Biochemist: A phenylalanine on NADH-quinone oxidoreductase subunit E, from Pseudomonadota, sits among side chains from two helices of a 67-residue minibinder.

The target is: MSAADQSLLTEESRIELDSWIAKYPPEHKVSAVMAGLRIAQEQNGGWLSNELIEAVADYLEMPNIAAYEVATFYSMYEREAVGRHKLCLCTNISCMLRGSDELVNHLQQRLGIKLGETTADGRITLKEVECLGACVNAPVAQLGRDYYENLTPDALDRILDQLDESVLKEPS

The starting binder is: DHYLLYEIEKKKKEFFSLGPSPNLQKIFESMYYFVMLAFKEGDYELFRELAKMLIEFLESFISYKNQ

Co-folded model of the target and the binder:
């Protein structure tokens, strides 16, 4: 069934994925599945289609169902289109002890949405993630590829206030 | 680096206690083997990269199953 279309992975994505695959022997490409799904998601505007999950699975020579199982439980993977800006907050217990719950509450009140929801104008999707790999600098948030550390509610407000002012002109 | 090993062993026990599918067990075993190999060979930069990925895999599953 899934002679899946590996051309769905851009050349840039394949190069990056190859670098992860090269960290493992050829018969263990499956070890790169987390990196592969992340790369595909980033390629596709922050979300994973079924076709992309299958393209990653084929590239790694693993069963489609195994890739779907990983995508199902990994909270960073989006299965549907998201808003223009995806703001992810770490809610790991270490991050919660450093005030991430307060930031989540602040954002929900300011944006009028709950975690997992997108603002009515399609501007911001608010996500909860369990680990961003930087819990020692909590509170931590990710916006696109940018990480923000040691956050306060005021710092988040400034980031949100500036999003649309600079989005058309900011190099990324 | 010993912190990452401690976290891996702790989460490994919890991961298996939650009954992962054979597919997920195979993925874990492959990742785990090369994390440990990198550590044993002294390639600590590679070890840290692979270990963080493995911990992310484990914690994501554990969090999902505890929902």
């Amino acid at each position: 069934m899934s002679a899946a279309d590996q051309s769905l992975l851009t050349e840039e994505s394949r190069i990056e994925l190859d670098s992860w695959i090269a960290k493992y022997p050829p018969e263990h490409k499956v070890s790169a599945v987390m990196a592969g799904l992340r790369i595909a998601q980033e390629q596709n505007g922050g979300w994973l289609s079924n076709e992309l999950i299958e393209a990653v699975a084929d590239y790694l020579e693993m069963p489609n169902i195994a890739a779907y199982e990983v995508a199902t439980f990994y909270s960073m993977y989006e299965r549907e289109a998201v808003g223009r800006h995806k703001l992810c907050l770490c809610t790991n217990i270490s991050c919660m002890l450093r005030g991430s719950d307060e930031l989540v509450n602040h954002l929900q009140q300011r944006l009028g949405i709950k975690l997992g929801e997108t603002t009515a104008d399609g501007r911001i999707t608010l996500k909860e993630v369990e680990c961003l790999g930087a819990c020692v600098n909590a509170p931590v948030a990710q916006l696109g590829r940018d990480y923000y550390e040691n956050l306060t509610p005021d710092a988040l407000d400034r980031i949100l206030d500036q999003l649309d002012e600079s989005v058309l002109k900011e190099p990324s | 680096d010993h912190y990452l090993l401690y976290e891996i062993e702790k989460k490994k026990k919890e991961f298996f206690s939650l009954g992962p599918s054979p597919n997920l067990q195979k993925i874990f075993e492959s990742m785990y083997y090369f994390v440990m190999l990198a550590f044993k060979e002294g390639d600590y930069e590679l070890f840290r990269e692979l270990a963080k990925m493995l911990i992310e895999f484990l914690e994501s599953f554990i969090s999902y199953k505890n929902q």

What surrounds that ring?

Structural biologist: It is target Phe73, met by binder Leu24, Phe57, Ser60, Phe61 and Tyr64. Every structure and outcome here is a computed prediction, and none comes from an assay. Each binder mutant is made from, and compared with, the best design so far, the incumbent.

Biochemist: What does p.Leu46Lys do?

Structural biologist: Leu46, in helix 3, grazes target Lys23. The mutant scores level with the incumbent and is not kept. The lysine rests against target Lys23 and hydrogen-bonds to its backbone, a gain perhaps offset by their like charges.

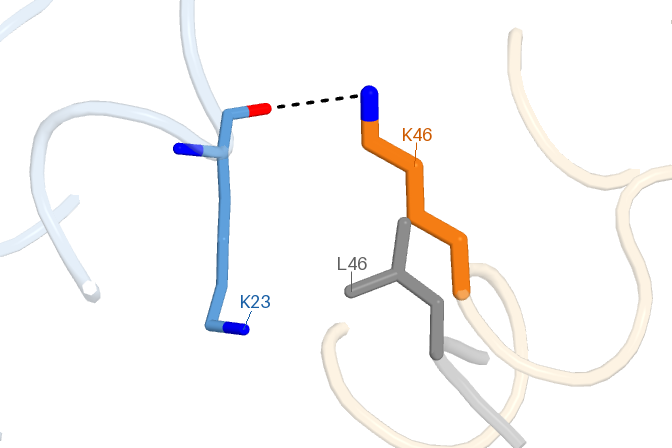
The p.Leu46Lys change, with the old side chain gray, the new one orange and target Lys23 blue. Each close-up shows one of several predicted models, with close polar atoms joined by dashes; some don't hold up in repeat predictions, and the text doesn't count them.

Biochemist: And p.Ser30Asp?

Structural biologist: Ser30, in helix 2, hydrogen-bonds to target His28 and Ser31. The change is predicted to impair binding. Aspartate only brushes those residues and target Val30, possibly because a carboxylate cannot donate hydrogen bonds as a hydroxyl can.

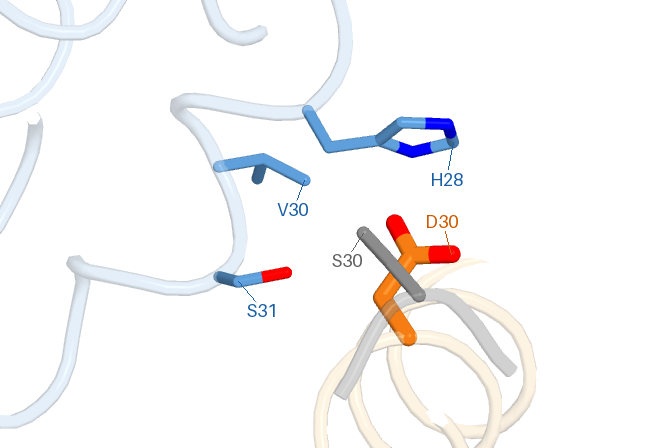
The p.Ser30Asp change beside target His28, Val30 and Ser31.

Biochemist: How about p.Ser21Asn, p.Ser30Tyr and p.Ser60Trp together?

Structural biologist: Loop residue Ser21 hydrogen-bonds to target Glu69, Ser30 to target His28 and Ser31, and Ser60 lies against target Phe73 and Tyr74. This mutant scores far below the incumbent. It has no reliable placement; crowding is plausible, but no single change can be blamed.

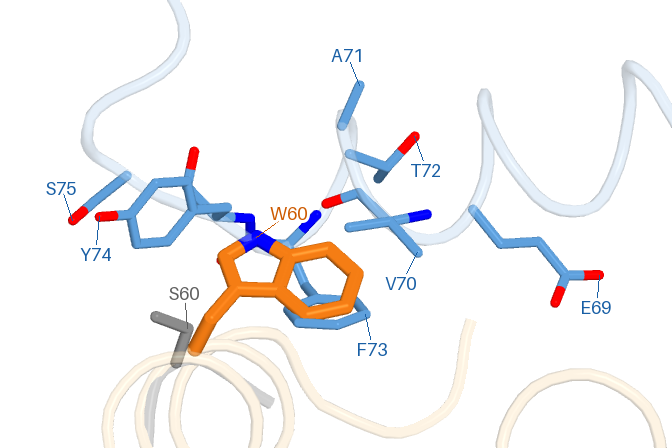
The p.Ser60Trp change laid onto the earlier pose, near target Phe73 and Tyr74.

Biochemist: What of p.Leu46Val with p.Ser60Thr?

Structural biologist: Leu46 skims target Lys23, while Ser60 meets target Phe73 and Tyr74. The pair is computed to be strongly unfavorable. Its bound arrangement is uncertain. Both replacements are beta-branched, which may strain helix 3, or threonine's methyl may crowd the target's rings.

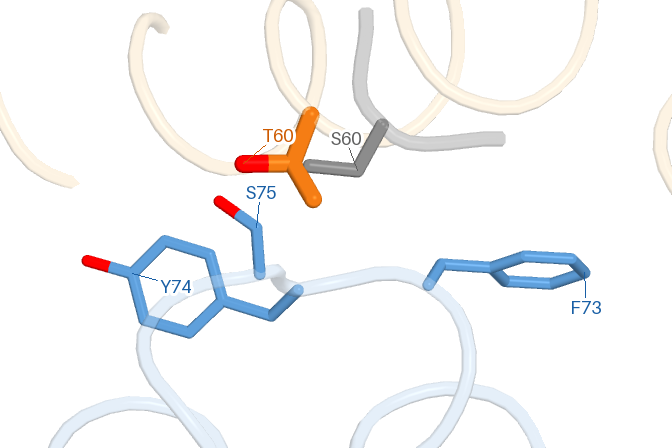
The p.Ser60Thr change with target Phe73, Tyr74 and Ser75.

Biochemist: And p.Arg48Glu?

Structural biologist: Arg48, in helix 3, makes no lasting contact with the target. The change is predicted to improve binding, and this mutant becomes the incumbent. Glutamate makes none either, so contacts do not explain the gain; the binder's charge balance may matter.

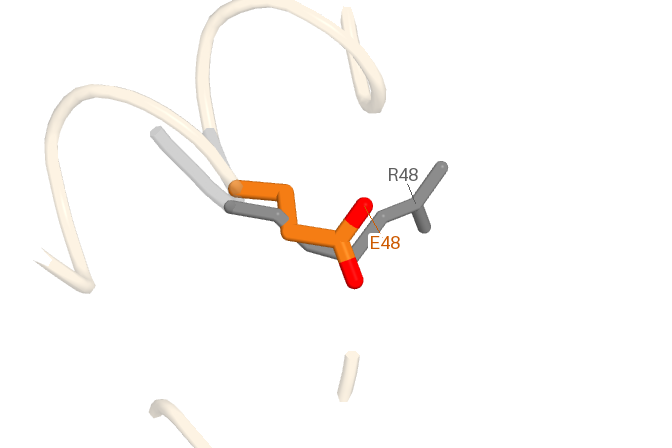
The p.Arg48Glu change, with no target residue near enough to draw.

Biochemist: What happens with p.Leu24Pro, p.Glu56Pro and p.Tyr64Arg?

Structural biologist: Leu24 touches target Glu69 and Phe73, and Tyr64 touches target Thr72 and Phe73. Glu56 meets target Met34, hydrogen-bonds to target Tyr74 and forms a salt bridge with target Arg38. By the model, the mutant is far less likely to bind. No dependable pose emerges, perhaps because the prolines distort both contacting helices.

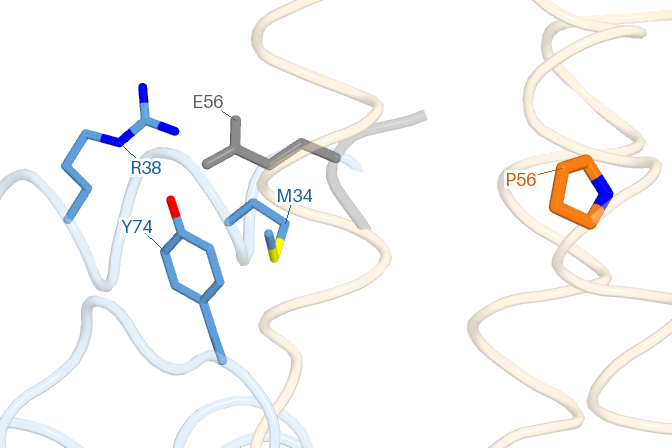
The p.Glu56Pro change overlaid on the earlier pose, with target Met34, Arg38 and Tyr74.

Biochemist: And p.Leu50Ile with p.Lys52Glu?

Structural biologist: In helix 3, Leu50 leans on target Lys23 and Tyr24, while Lys52 has no regular target partner. The pair is computed to be about neutral, so the incumbent stays. Isoleucine keeps both contacts, as suits a similar hydrophobic side chain, though binder Ile27 loses target Val33.

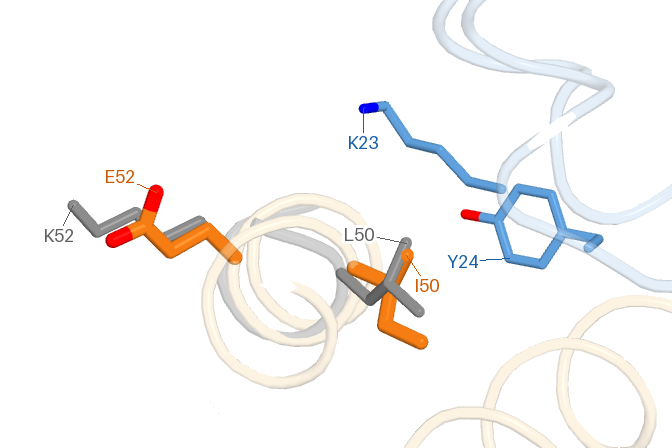
The p.Leu50Ile and p.Lys52Glu changes with target Lys23 and Tyr24.

Biochemist: What about p.Ser30Glu with p.Leu50Arg?

Structural biologist: Ser30 bonds to target His28 and Ser31, and Leu50 covers target Lys23 and Tyr24. The mutant scores below the incumbent. Glu30 keeps the histidine bond but loses the serine, Arg50 bonds to the backbone of target Lys23, and binder Ile27 and Met53 shed hydrophobic contacts. The longer, charged side chains may disturb nearby packing.

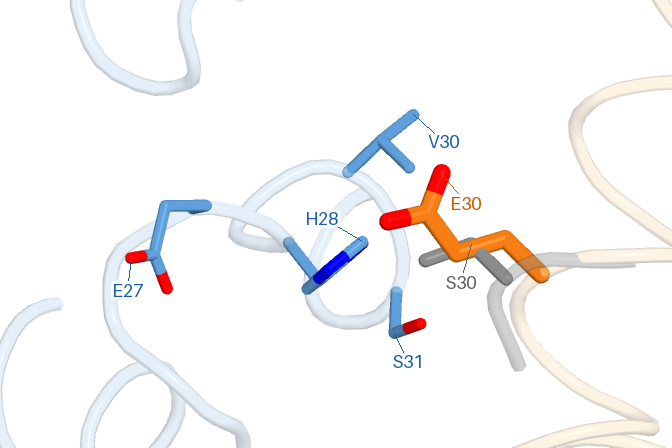
The p.Ser30Glu change among target Glu27, His28, Val30 and Ser31.

Biochemist: And p.Phe57Val with p.Ser60Leu?

Structural biologist: Phe57 spans target Met34 and Phe73, and Ser60 adjoins target Phe73 and Tyr74. Together the changes are predicted to destabilize the complex severely. The binder cannot be placed with confidence. Valine may leave a hollow, or leucine may lack room.

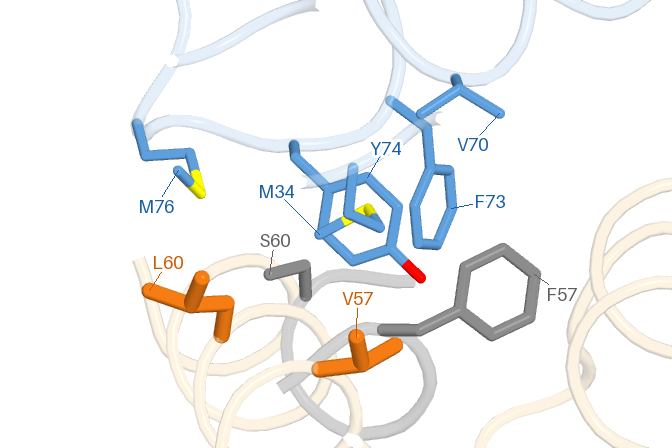
The p.Phe57Val and p.Ser60Leu changes near target Met34, Phe73 and Tyr74.

Biochemist: What does p.Leu24Phe do?

Structural biologist: Leu24, in helix 2, nestles against target Glu69 and Phe73. This change is computed to be highly unfavorable. No trustworthy pose remains, suggesting that hydrophobicity is not enough and a rigid ring does not fit.

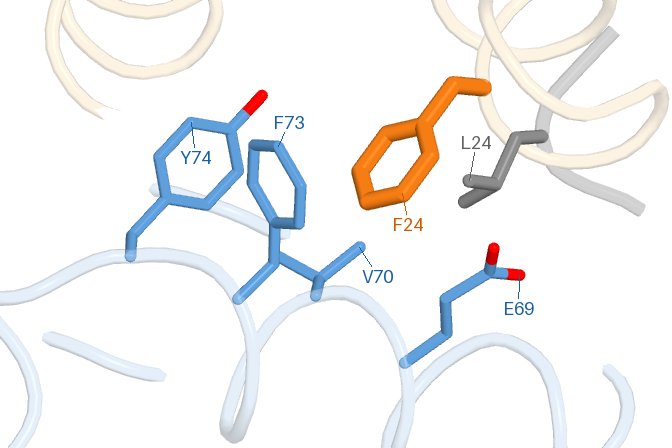
The p.Leu24Phe change beside target Glu69, Val70, Phe73 and Tyr74.

Biochemist: And p.Ser21Lys?

Structural biologist: Ser21 hydrogen-bonds to target Glu69. The mutant scores far below the incumbent. Lysine lies along target Glu69 and Phe73 without forming a salt bridge, and binder Glu56 loses its bridge to target Arg38. A short, well-placed hydrogen bond seems worth more here than an opposite charge.

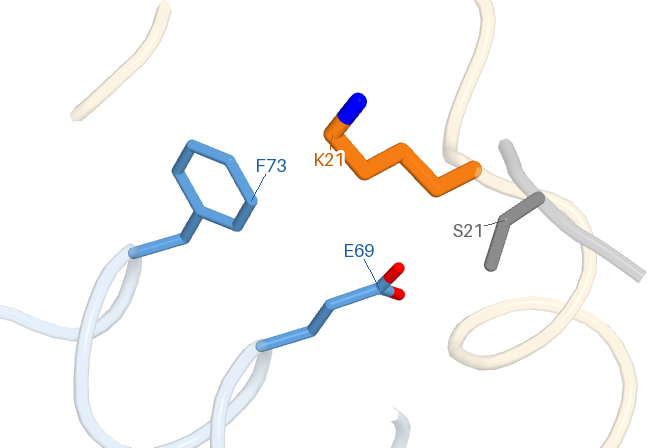
The p.Ser21Lys change with target Glu69 and Phe73.

Biochemist: How about p.Leu18Tyr, p.Leu50Ile and p.Met53Pro?

Structural biologist: Leu18, in helix 1, has no persistent target contact. Leu50 meets target Lys23 and Tyr24, and Met53 meets target Trp20, Met34 and Ala35. The combination is predicted to stabilize the complex, and all three changes carry forward.

Tyr18 stays unengaged, Ile50 keeps its partners, and Pro53 retains only target Trp20. Binder Asn23 gains a hydrogen bond to target Glu69, while binder Ile27 loses target Val33 and binder Glu56 loses target Met34 and Arg38. Proline usually disrupts helices, but here might reseat helix 3; its contribution is not isolated.

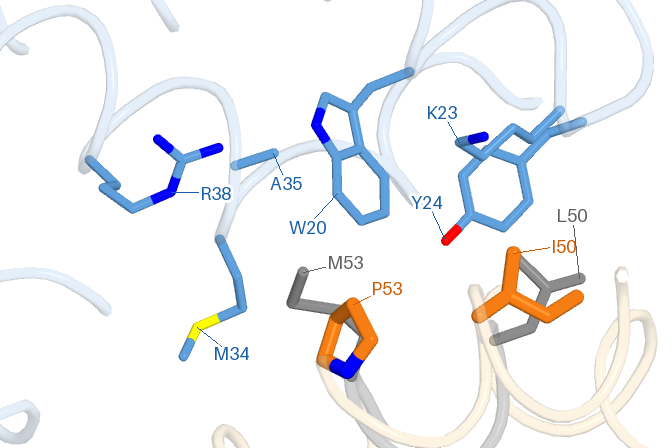
The p.Met53Pro and p.Leu50Ile changes near target Trp20, Lys23, Tyr24 and Met34.

Biochemist: And p.Phe34Ser with p.Leu46Lys?

Structural biologist: Phe34, in helix 2, covers target Tyr24, Pro25 and His28, and Leu46 now rests on target Lys23. The mutant scores above the incumbent and replaces it. Ser34 still touches target Tyr24 and hydrogen-bonds to target Ser31, which also gains backbone hydrogen bonds with binder Ser30 and Met31. Lys46 keeps the existing contact. Since p.Leu46Lys alone is about neutral in the starting binder, serine may be letting helix 2 settle closer, though the backgrounds differ.

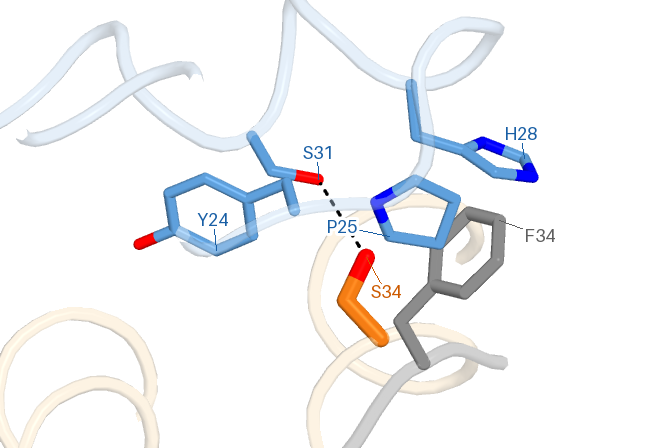
The p.Phe34Ser change with target Tyr24, Pro25, His28 and Ser31.

Biochemist: What of p.Leu24Arg with p.Ile50Phe?

Structural biologist: Leu24 contacts target Glu69 and Phe73, and Ile50 contacts target Lys23 and Tyr24. The pair is predicted to impair binding greatly. Both keep their partners, and arginine even adds a salt bridge and a backbone bond to target Glu69. But binder Met31 loses its bond to target Ser31, and binder Lys46 leaves target Lys23, so the added bulk may shift the interface.

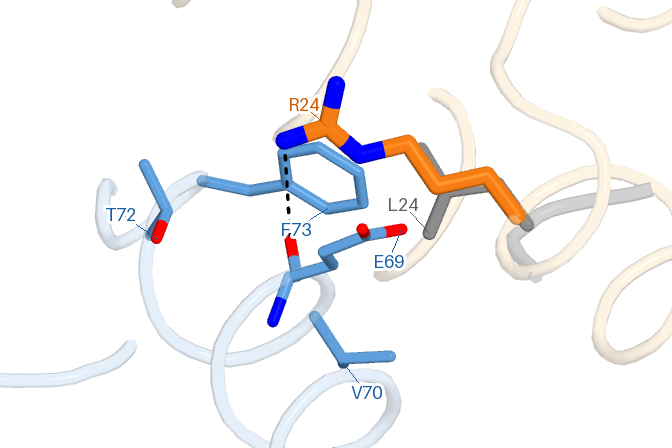
The p.Leu24Arg change beside target Glu69, Val70, Thr72 and Phe73.

Biochemist: And p.Ser34Tyr with p.Ser60Met?

Structural biologist: Ser34 engages target Tyr24 and Ser31, and Ser60 sits by target Phe73 and Tyr74. The model makes this mutant much less likely to bind. Tyr34 hydrogen-bonds to target His28, and Met60 trades target Phe73 for Met34 and Tyr77. The binder's backbone bonds to target Ser31 disappear, as though larger side chains hold the surfaces apart.

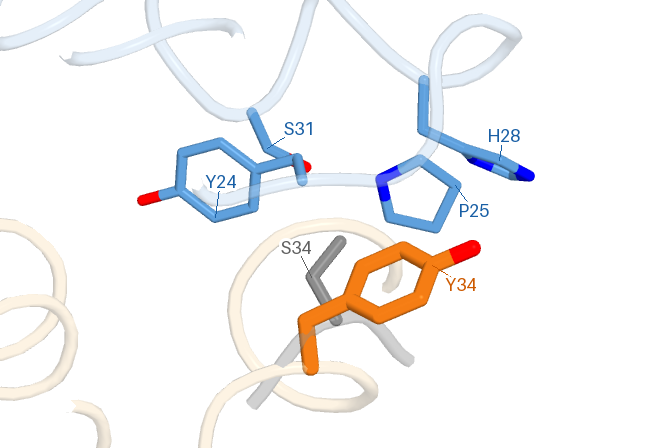
The p.Ser34Tyr change near target Tyr24, Pro25, His28 and Ser31.

Biochemist: What about p.Ser21Asn, p.Lys46Glu and p.Glu56Asp?

Structural biologist: Ser21 bonds to target Glu69, Lys46 touches target Lys23, and Glu56, in this incumbent, again touches target Met34. The set is computed to be very unfavorable. Glu46 keeps its contact, but Asn21 loses the bond and Asp56 scarcely reaches the target. Binder Phe57 and Ser60 slip off target Phe73, which may explain the decline without identifying the change responsible.

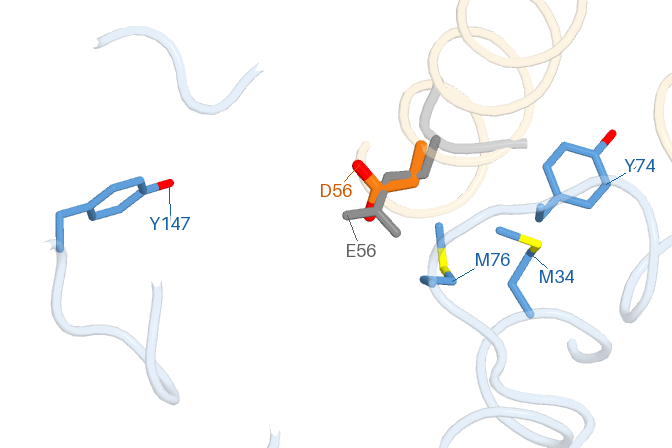
The p.Glu56Asp change with target Met34, Tyr74, Met76 and Tyr147.

Biochemist: And p.Ser34Phe with p.Ser63Ala?

Structural biologist: Ser34 meets target Tyr24 and Ser31, while Ser63, in helix 3, has no stable target contact. The mutant scores below the incumbent. The restored ring covers target Tyr24, Pro25 and His28, but the backbone bonds to target Ser31 vanish again. That supports a small residue at binder position 34, although the alanine could contribute.

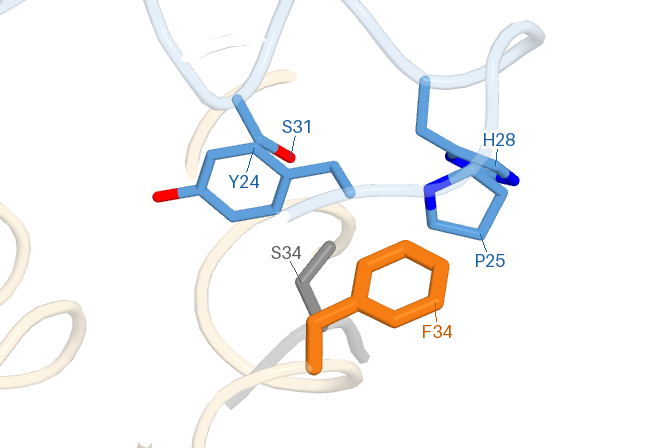
The p.Ser34Phe change beside target Tyr24, Pro25, His28 and Ser31.

Biochemist: Which design comes out best?

Structural biologist: The one carrying p.Leu18Tyr, p.Phe34Ser, p.Leu46Lys, p.Arg48Glu, p.Leu50Ile and p.Met53Pro. It scores far above the start, with a confidently predicted interface.

Its sequence is: DHYLLYEIEKKKKEFFSYGPSPNLQKIFESMYYSVMLAFKEGDYEKFEEIAKPLIEFLESFISYKNQ

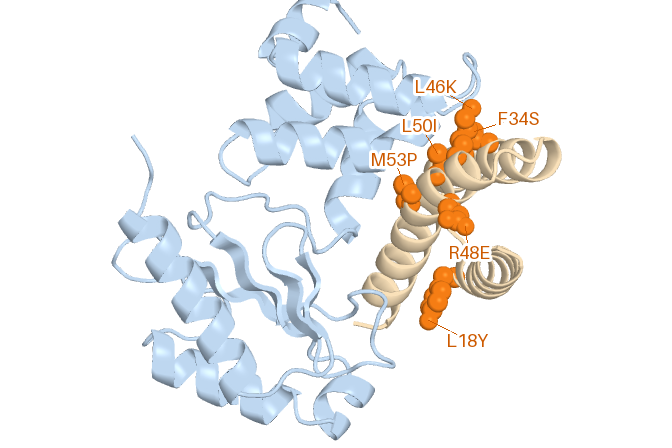
The final complex, with the target pale blue, the binder pale orange and side chains that differ from the start as orange spheres.

Biochemist: So what does this target want from a binder?

Structural biologist: The predictions favor enclosing target Phe73 with binder Leu24, the aromatic Phe57, Phe61 and Tyr64, and a small Ser60. They favor short polar side chains for hydrogen bonds: binder Ser21 and Asn23 toward target Glu69, and binder Ser30 and Ser34 around target His28 and Ser31. Binder Ile50 and Pro53 supply compact hydrophobic surfaces for target Tyr24 and Trp20, while binder Glu49 pairs with target Lys23. Away from the contacts, glutamate is preferred to arginine at binder position 48.

The clearest things to avoid in the binder are lysine at 21, phenylalanine at 24 and aspartate at 30, each unfavorable alone in the model. Aromatic rings at 34 and residues larger than serine at 60 also look unfavorable, though that evidence comes only from combined changes. Overall, the predictions favor a close fit over added bulk.